Biochemist: The target is a DUF433 domain-containing protein from a Dehalococcoidia bacterium: MSAEPEPQSESIDPRGHIVRTPGVVGGRPRIAGTRVRVVDVVEWHQGVGLSVEEIVANFPLSLADVYASLAYYHDHRDEIEEERREDEQYVERLLEQHPDRVHVFEE

The starting nanobody, numbered sequentially, is: QVQLVESGGGLVQAGGSLRLSCAASGITFRKLSAAWYRQDPGKQRALVARILPGYYIEYDDSVKGRFTISRDNAKNTVHLQMNSLKPEDTAVYYCNAQDLKTGTEYWGQGTQVTVSS

Co-folded model of the target and the binder:
Amino acid sequence: MSAEPEPQSESIDPRGHIVRTPGVVGGRPRIAGTRVRVVDVVEWHQGVGLSVEEIVANFPLSLADVYASLAYYHDHRDEIEEERREDEQYVERLLEQHPDRVHVFEE
Amino acid sequence: QVQLVESGGGLVQAGGSLRLSCAASGITFRKLSAAWYRQDPGKQRALVARILPGYYIEYDDSVKGRFTISRDNAKNTVHLQMNSLKPEDTAVYYCNAQDLKTGTEYWGQGTQVTVSS
């Protein structure tokens, strides 16, 4: 008898490109089958200024994955912007605790 | 002009640690893909670790849990903390930066890492 519950991915966009899974990247919205979060796509597009085509050229993602991520962002802007702030705050705390040993963020 | 300058390589015993550093001038790491590659004799350069704009990071499976890539945007540097080193980690390590909009790549001159038993 197995006692191993498998994490259940929940599709959170109309076509199943975007999911959340407890224990995977903090349960944050991500592209199904990857560890790429919606917030990552938003940072690349909005923060760096990459076009959708440039994102697809640099990452093993489909156009549909990228468009779904941006659509999700615009429907859930406050949620994703809070995730960006949480990432920034986490880095600030690491720098304050270990100023000489700022380290890698988990995938 | 753009320059990437590696430092921190050297000779270390197996099980030891090294910290590689890459300082950039003429370009800013904040919006770039930054990476460390290694080159073994007679082989092409292979990705070791990459950090993308924001906080997305990739590692080669052979170094997960032992190596840590980081970016310090205030100092405009990228680092590779190499722990639990093995003789198989012996290689020349290169700092790489890539502008994801243009595809332009920048390379350092490399730093030798040698791990002795």

Structural biologist: Every structure and outcome here is a model's prediction, untested by experiment.

Biochemist: Does swapping the binder's phenylalanine 29 to leucine and glutamine 98 to arginine weaken binding?

Structural biologist: No, predicted binding strengthens, making this the best design so far. In CDR3, Gln98 has no lasting contact, whereas the longer Arg98 hydrogen-bonds to target Asn58. Binder Tyr56 also picks up target Arg35. CDR1 position 29 stays off the interface, though neither swap is isolated.

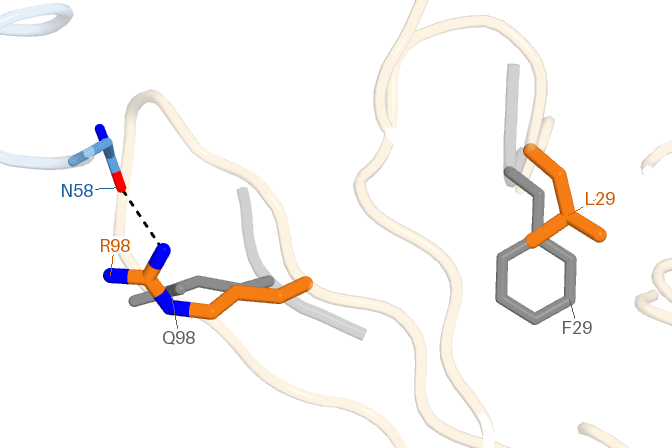
Glutamine 98 to arginine and phenylalanine 29 to leucine, with old side chains gray, new ones orange and target Asn58 blue. In every panel, a dashed line is a polar contact in that particular model; the text counts only contacts that most of the models share.

Biochemist: How does the variant with glycine 54 to tyrosine and isoleucine 57 to methionine, both in CDR2, compare?

Structural biologist: It is predicted to bind more weakly. Gly54 grazes target Glu43, while Tyr54 adds Val39 and hydrogen-bonds to Asp87 and the Arg84 backbone. Met57 newly brushes target Phe105. But the binder moves and its Asp72 leaves target Leu95, so the added bulk may disturb the fit.

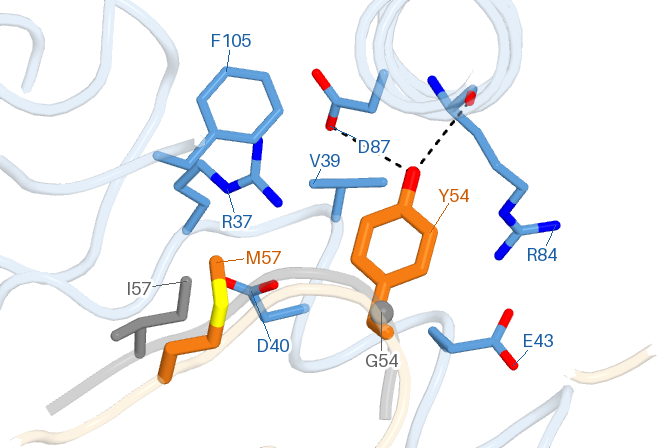
Glycine 54 to tyrosine and isoleucine 57 to methionine, with target Val39, Glu43, Arg84, Asp87 and Phe105.

Biochemist: Is proline 53 to isoleucine harmful or helpful?

Structural biologist: Very harmful, by prediction. Pro53 in CDR2 nestles against target Trp44 and Val48, its backbone hydrogen-bonding to Trp44. With isoleucine, the binder cannot be placed reliably. Proline's rigid ring probably shapes the loop for this patch.

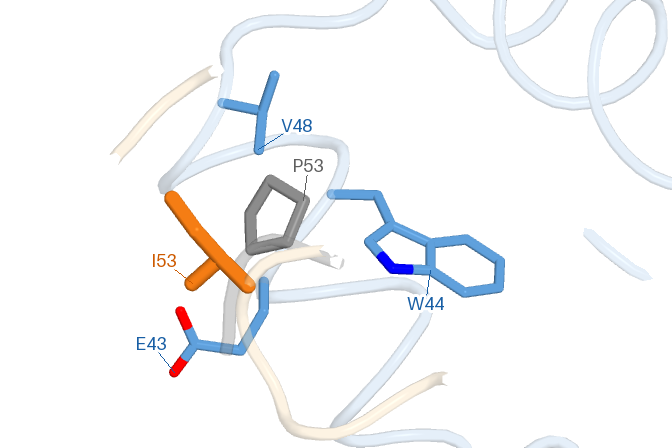
Proline 53 to isoleucine, with target Trp44 and Val48.

Biochemist: How does lysine 31 to glycine look?

Structural biologist: Poor; modelled binding deteriorates. Lys31 in CDR1 lies against target Val48 and hydrogen-bonds to the Gly47 backbone. Glycine, lacking a side chain, loses that bond and only skims Val48.

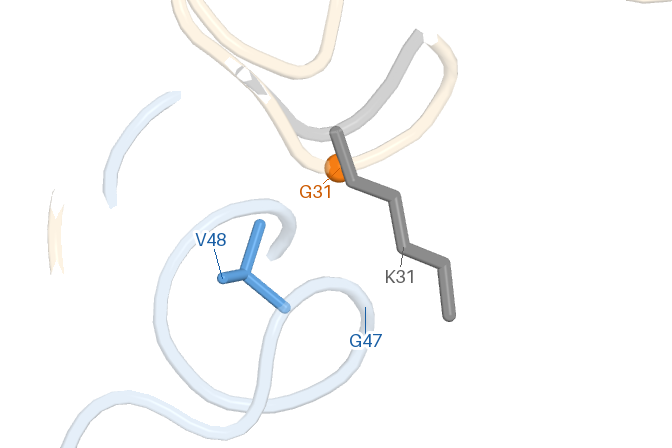
Lysine 31 to glycine, with target Gly47 and Val48.

Biochemist: With tyrosine 55 to aspartate, would the complex be more or less stable?

Structural biologist: Far less stable, as computed. Tyr55 in CDR2 rests on the target helix bearing Asp87, Glu88 and Val91. Aspartate holds none of them, probably being too short and repelled by the acids. The binder shifts, losing target Arg35 and Leu95 too.

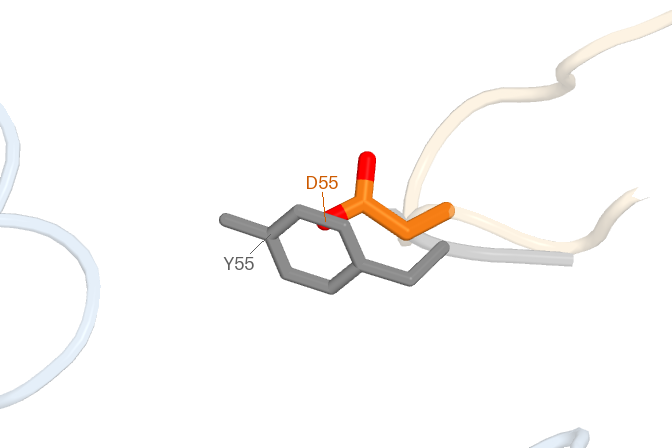
Tyrosine 55 to aspartate, with the old binder overlaid on the new pose and no target residue near enough to draw.

Biochemist: Is tyrosine 56 to leucine beneficial, detrimental or neutral?

Structural biologist: Detrimental, the model predicts. Tyr56 in CDR2 spans target Arg35, Val36, Asp40 and Trp44, while leucine retains only Trp44. Binder Leu100 gains target Phe59, but that apparently cannot replace the broad ring.

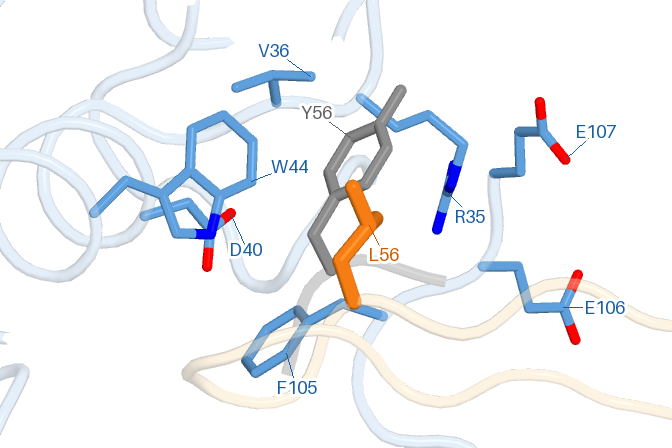
Tyrosine 56 to leucine, with target Arg35, Val36, Asp40 and Trp44.

Biochemist: Does lysine 101 to leucine weaken binding?

Structural biologist: Yes, in the prediction. Lys101 in CDR3 touches target Leu50, hydrogen-bonds to the Gly49 backbone and forms a salt bridge with Glu54. Leucine meets Val48 and Leu50 but cannot make those polar links. The binder also moves, pulling its Leu100 off target Asn58.

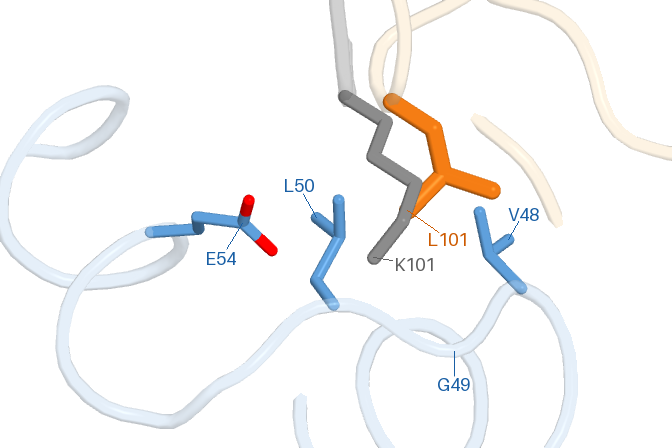
Lysine 101 to leucine, with target Val48, Gly49, Leu50 and Glu54.

Biochemist: How do proline 53 to leucine, glycine 54 to proline and tyrosine 56 to tryptophan bind together?

Structural biologist: Much more weakly, by prediction. No dependable placement emerges for CDR2, which previously covered target Trp44 and its neighbors. Losing Pro53 could suffice, as the isoleucine suggests, but the swaps cannot be separated.

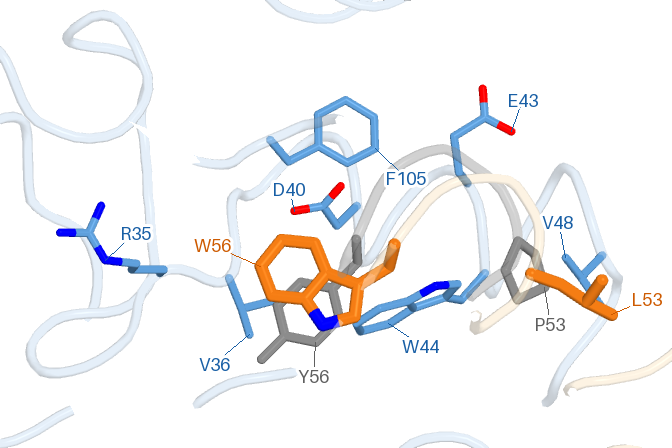
Tyrosine 56 to tryptophan and proline 53 to leucine, with target Val36, Asp40, Trp44 and Val48.

Biochemist: Are alanine 34 to serine, aspartate 99 to arginine and lysine 101 to arginine harmful or helpful?

Structural biologist: Helpful in the model, and all carry forward. Arg101 preserves lysine's links to target Gly49, Leu50 and Glu54, and also presses against Glu54. Positions 34 in CDR1 and 99 in CDR3 make no lasting contact either way. Extra positive charge may suit this acidic target, but the credit cannot be divided.

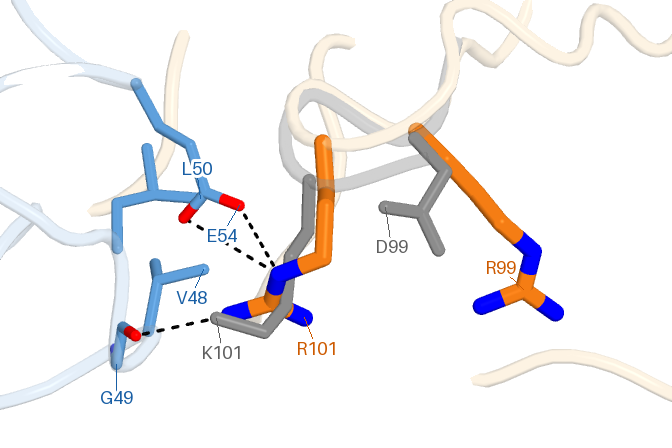
Lysine 101 to arginine and aspartate 99 to arginine, with target Gly49, Leu50 and Glu54.

Biochemist: How does leucine 52 to phenylalanine look?

Structural biologist: Promising: predicted binding improves, giving the best design so far. Leu52 in CDR2 touches target Trp44 and Phe59. Phenylalanine keeps only Phe59, but binder Tyr56 now reaches Phe59 too, suggesting a snugger aromatic cluster.

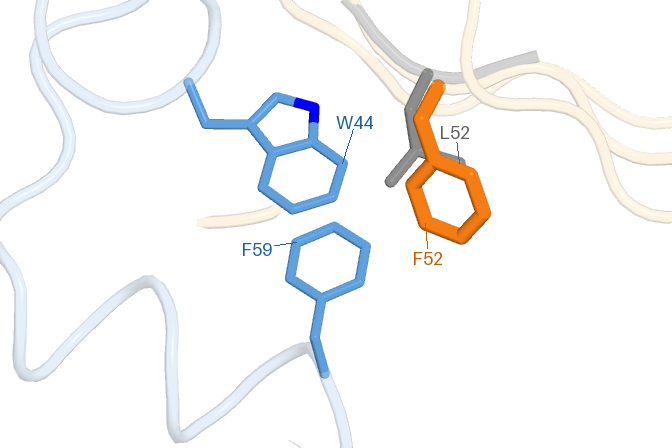
Leucine 52 to phenylalanine, with target Trp44 and Phe59.

Biochemist: Would arginine 30 to leucine with tyrosine 55 to glutamate make the complex more or less stable?

Structural biologist: Much less stable, as modelled. The binder docks differently, trading Tyr55's seat on target Asp87, Tyr90 and Val91 for glancing contact with Arg37 and Asp40. CDR1 position 30 stays unengaged, so the glutamate is the likelier cause, echoing aspartate.

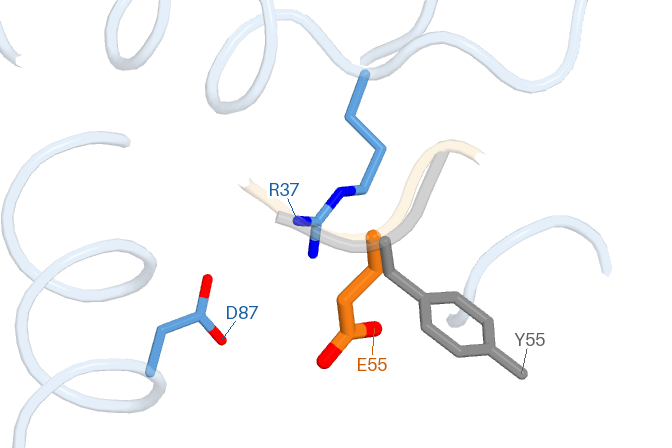
Tyrosine 55 to glutamate, with the old binder overlaid on the new pose, near target Arg37 and Asp87.

Biochemist: Which label fits proline 53 to serine, glycine 54 to valine and leucine 100 to isoleucine: beneficial, detrimental or neutral?

Structural biologist: Strongly detrimental, by prediction. These swaps alter both CDR2's hold on target Trp44 and CDR3's on Leu50 and Asn58, and the binder's position becomes uncertain. Pro53 is again a suspect, though not isolated.

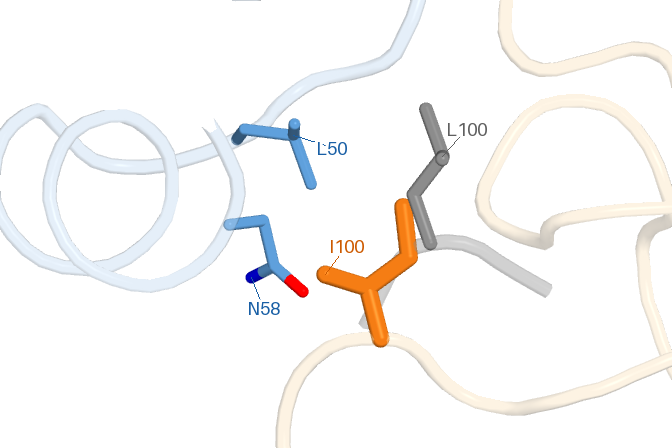
Leucine 100 to isoleucine, with target Leu50 and Asn58.

Biochemist: Does tyrosine 55 to arginine weaken binding?

Structural biologist: Yes, it is expected to. Arginine keeps target Tyr90 and forms a salt bridge with Asp87, but gives up Val91, while binder Arg19 loses target His98. Even a complementary charge seems a poor substitute for the ring.

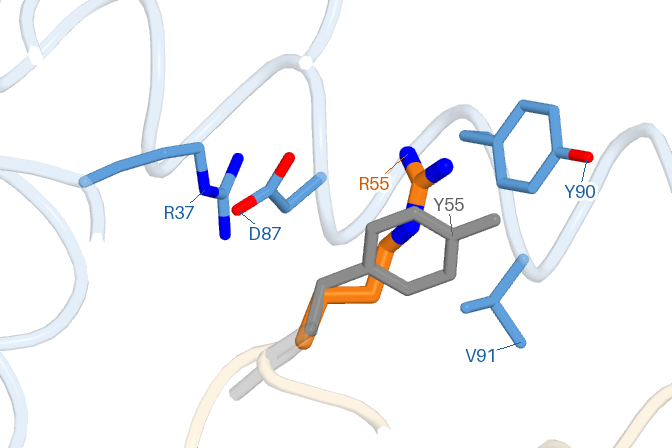
Tyrosine 55 to arginine, with target Asp87, Tyr90 and Val91.

Biochemist: How does the variant with lysine 31 to arginine, glycine 54 to serine and tyrosine 56 to glutamate bind?

Structural biologist: Far more weakly, the model says, with no trustworthy docking. Beforehand, Lys31 touches target Val48, Gly54 grazes Glu43, and Tyr56 covers Val36, Asp40, Trp44 and Phe59. Replacing that ring with an acid near Asp40 plausibly hurts, though the other swaps may contribute.

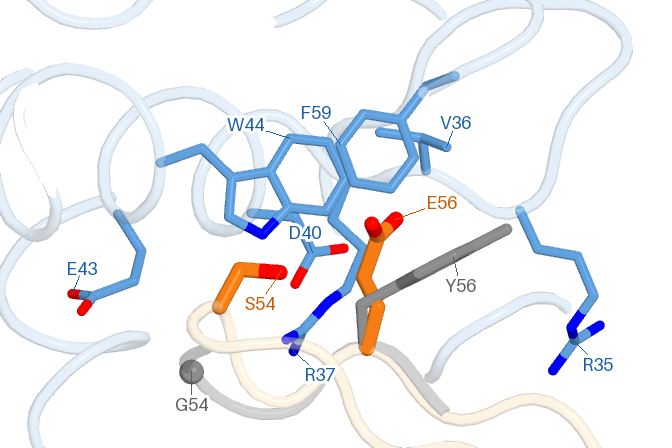
Tyrosine 56 to glutamate and glycine 54 to serine, overlaid on the earlier pose, with target Asp40, Glu43, Trp44 and Phe59.

Biochemist: Are phenylalanine 52 to leucine and arginine 101 to methionine harmful or helpful?

Structural biologist: Very harmful, as computed. Met101 touches target Gly49 and Leu50 but loses the hydrogen bond and the Glu54 salt bridge. Leu52 keeps target Phe59, yet the binder shifts and its Tyr56 leaves that residue. Both swaps probably cost something.

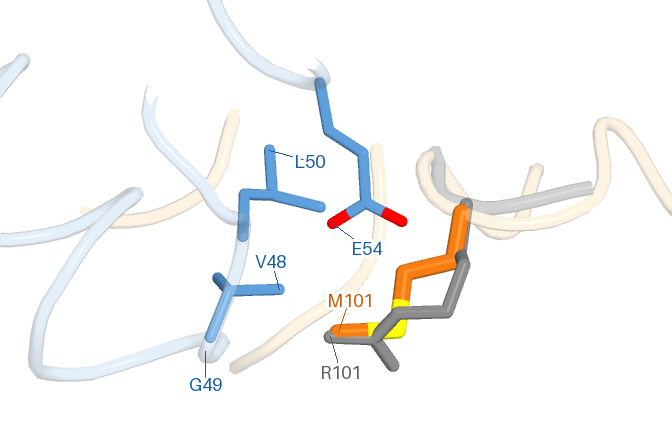
Arginine 101 to methionine, with target Gly49, Leu50 and Glu54.

Biochemist: How do leucine 32 to alanine and glutamate 105 to aspartate look?

Structural biologist: Poor; predicted binding declines. Neither position, in CDR1 and CDR3 respectively, steadily touches the target before or after. The binder moves, but contacts do not explain why.

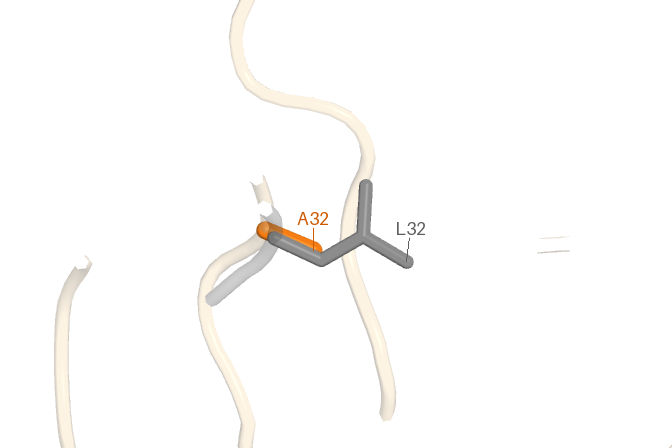
Leucine 32 to alanine, with no target residue near enough to draw.

Biochemist: Would phenylalanine 52 to tyrosine, glycine 54 to serine and leucine 100 to histidine make the complex more or less stable?

Structural biologist: Far less stable, by prediction. Tyr52 keeps target Phe59, His100 keeps Leu50 and Asn58, and Ser54 adds hydrogen bonds to Asp40 and Trp44. However, the binder shifts, separating its Pro53 backbone from target Trp44, its Tyr56 from Phe59 and its Gln81 from His98. The new bonds apparently cannot offset those losses.

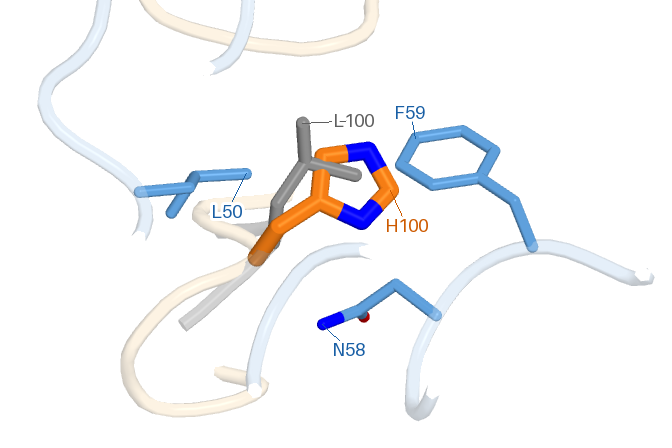
Leucine 100 to histidine, with target Leu50, Asn58 and Phe59.

Biochemist: Which design is best overall?

Structural biologist: The one carrying Leu29, Ser34, Phe52, Arg98, Arg99 and Arg101, confidently placed and predicted to bind far better than the start: QVQLVESGGGLVQAGGSLRLSCAASGITLRKLSSAWYRQDPGKQRALVARIFPGYYIEYDDSVKGRFTISRDNAKNTVHLQMNSLKPEDTAVYYCNARRLRTGTEYWGQGTQVTVSS

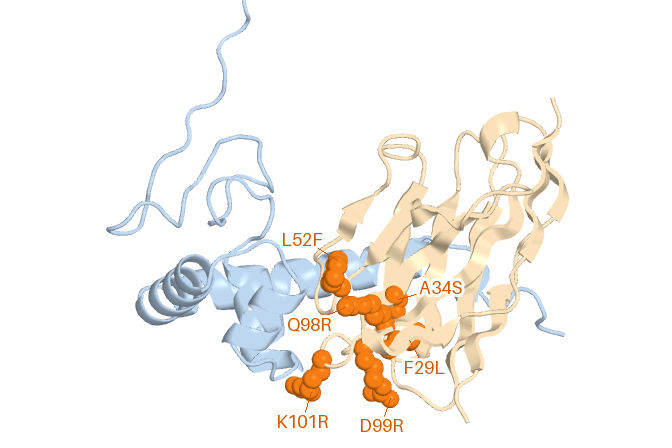
The final complex, with the target pale blue, the binder pale orange and changed side chains as orange spheres.

Biochemist: What does this target want from a binder?

Structural biologist: The predictions favor a rigid, aromatic CDR2: Pro53 against target Trp44 and Val48, Phe52 and Tyr56 around target Phe59, and Tyr55 on the helix bearing Tyr90 and Val91. Gly54 seems safest, although it is never changed alone.

In CDR3, they favor a long, positive side chain at 101 for target Glu54 and Gly49, with Arg98 and Leu100 meeting target Asn58. Binder Lys31 covers target Val48, while the framework adds contacts around target Leu94, Leu95, His98 and Asp100.

They disfavor replacing Pro53, losing the rings at 55 or 56, especially to acids, stripping the side chain from 31, and neutralizing 101. New hydrogen bonds seem worth little if they unseat the rest of the interface.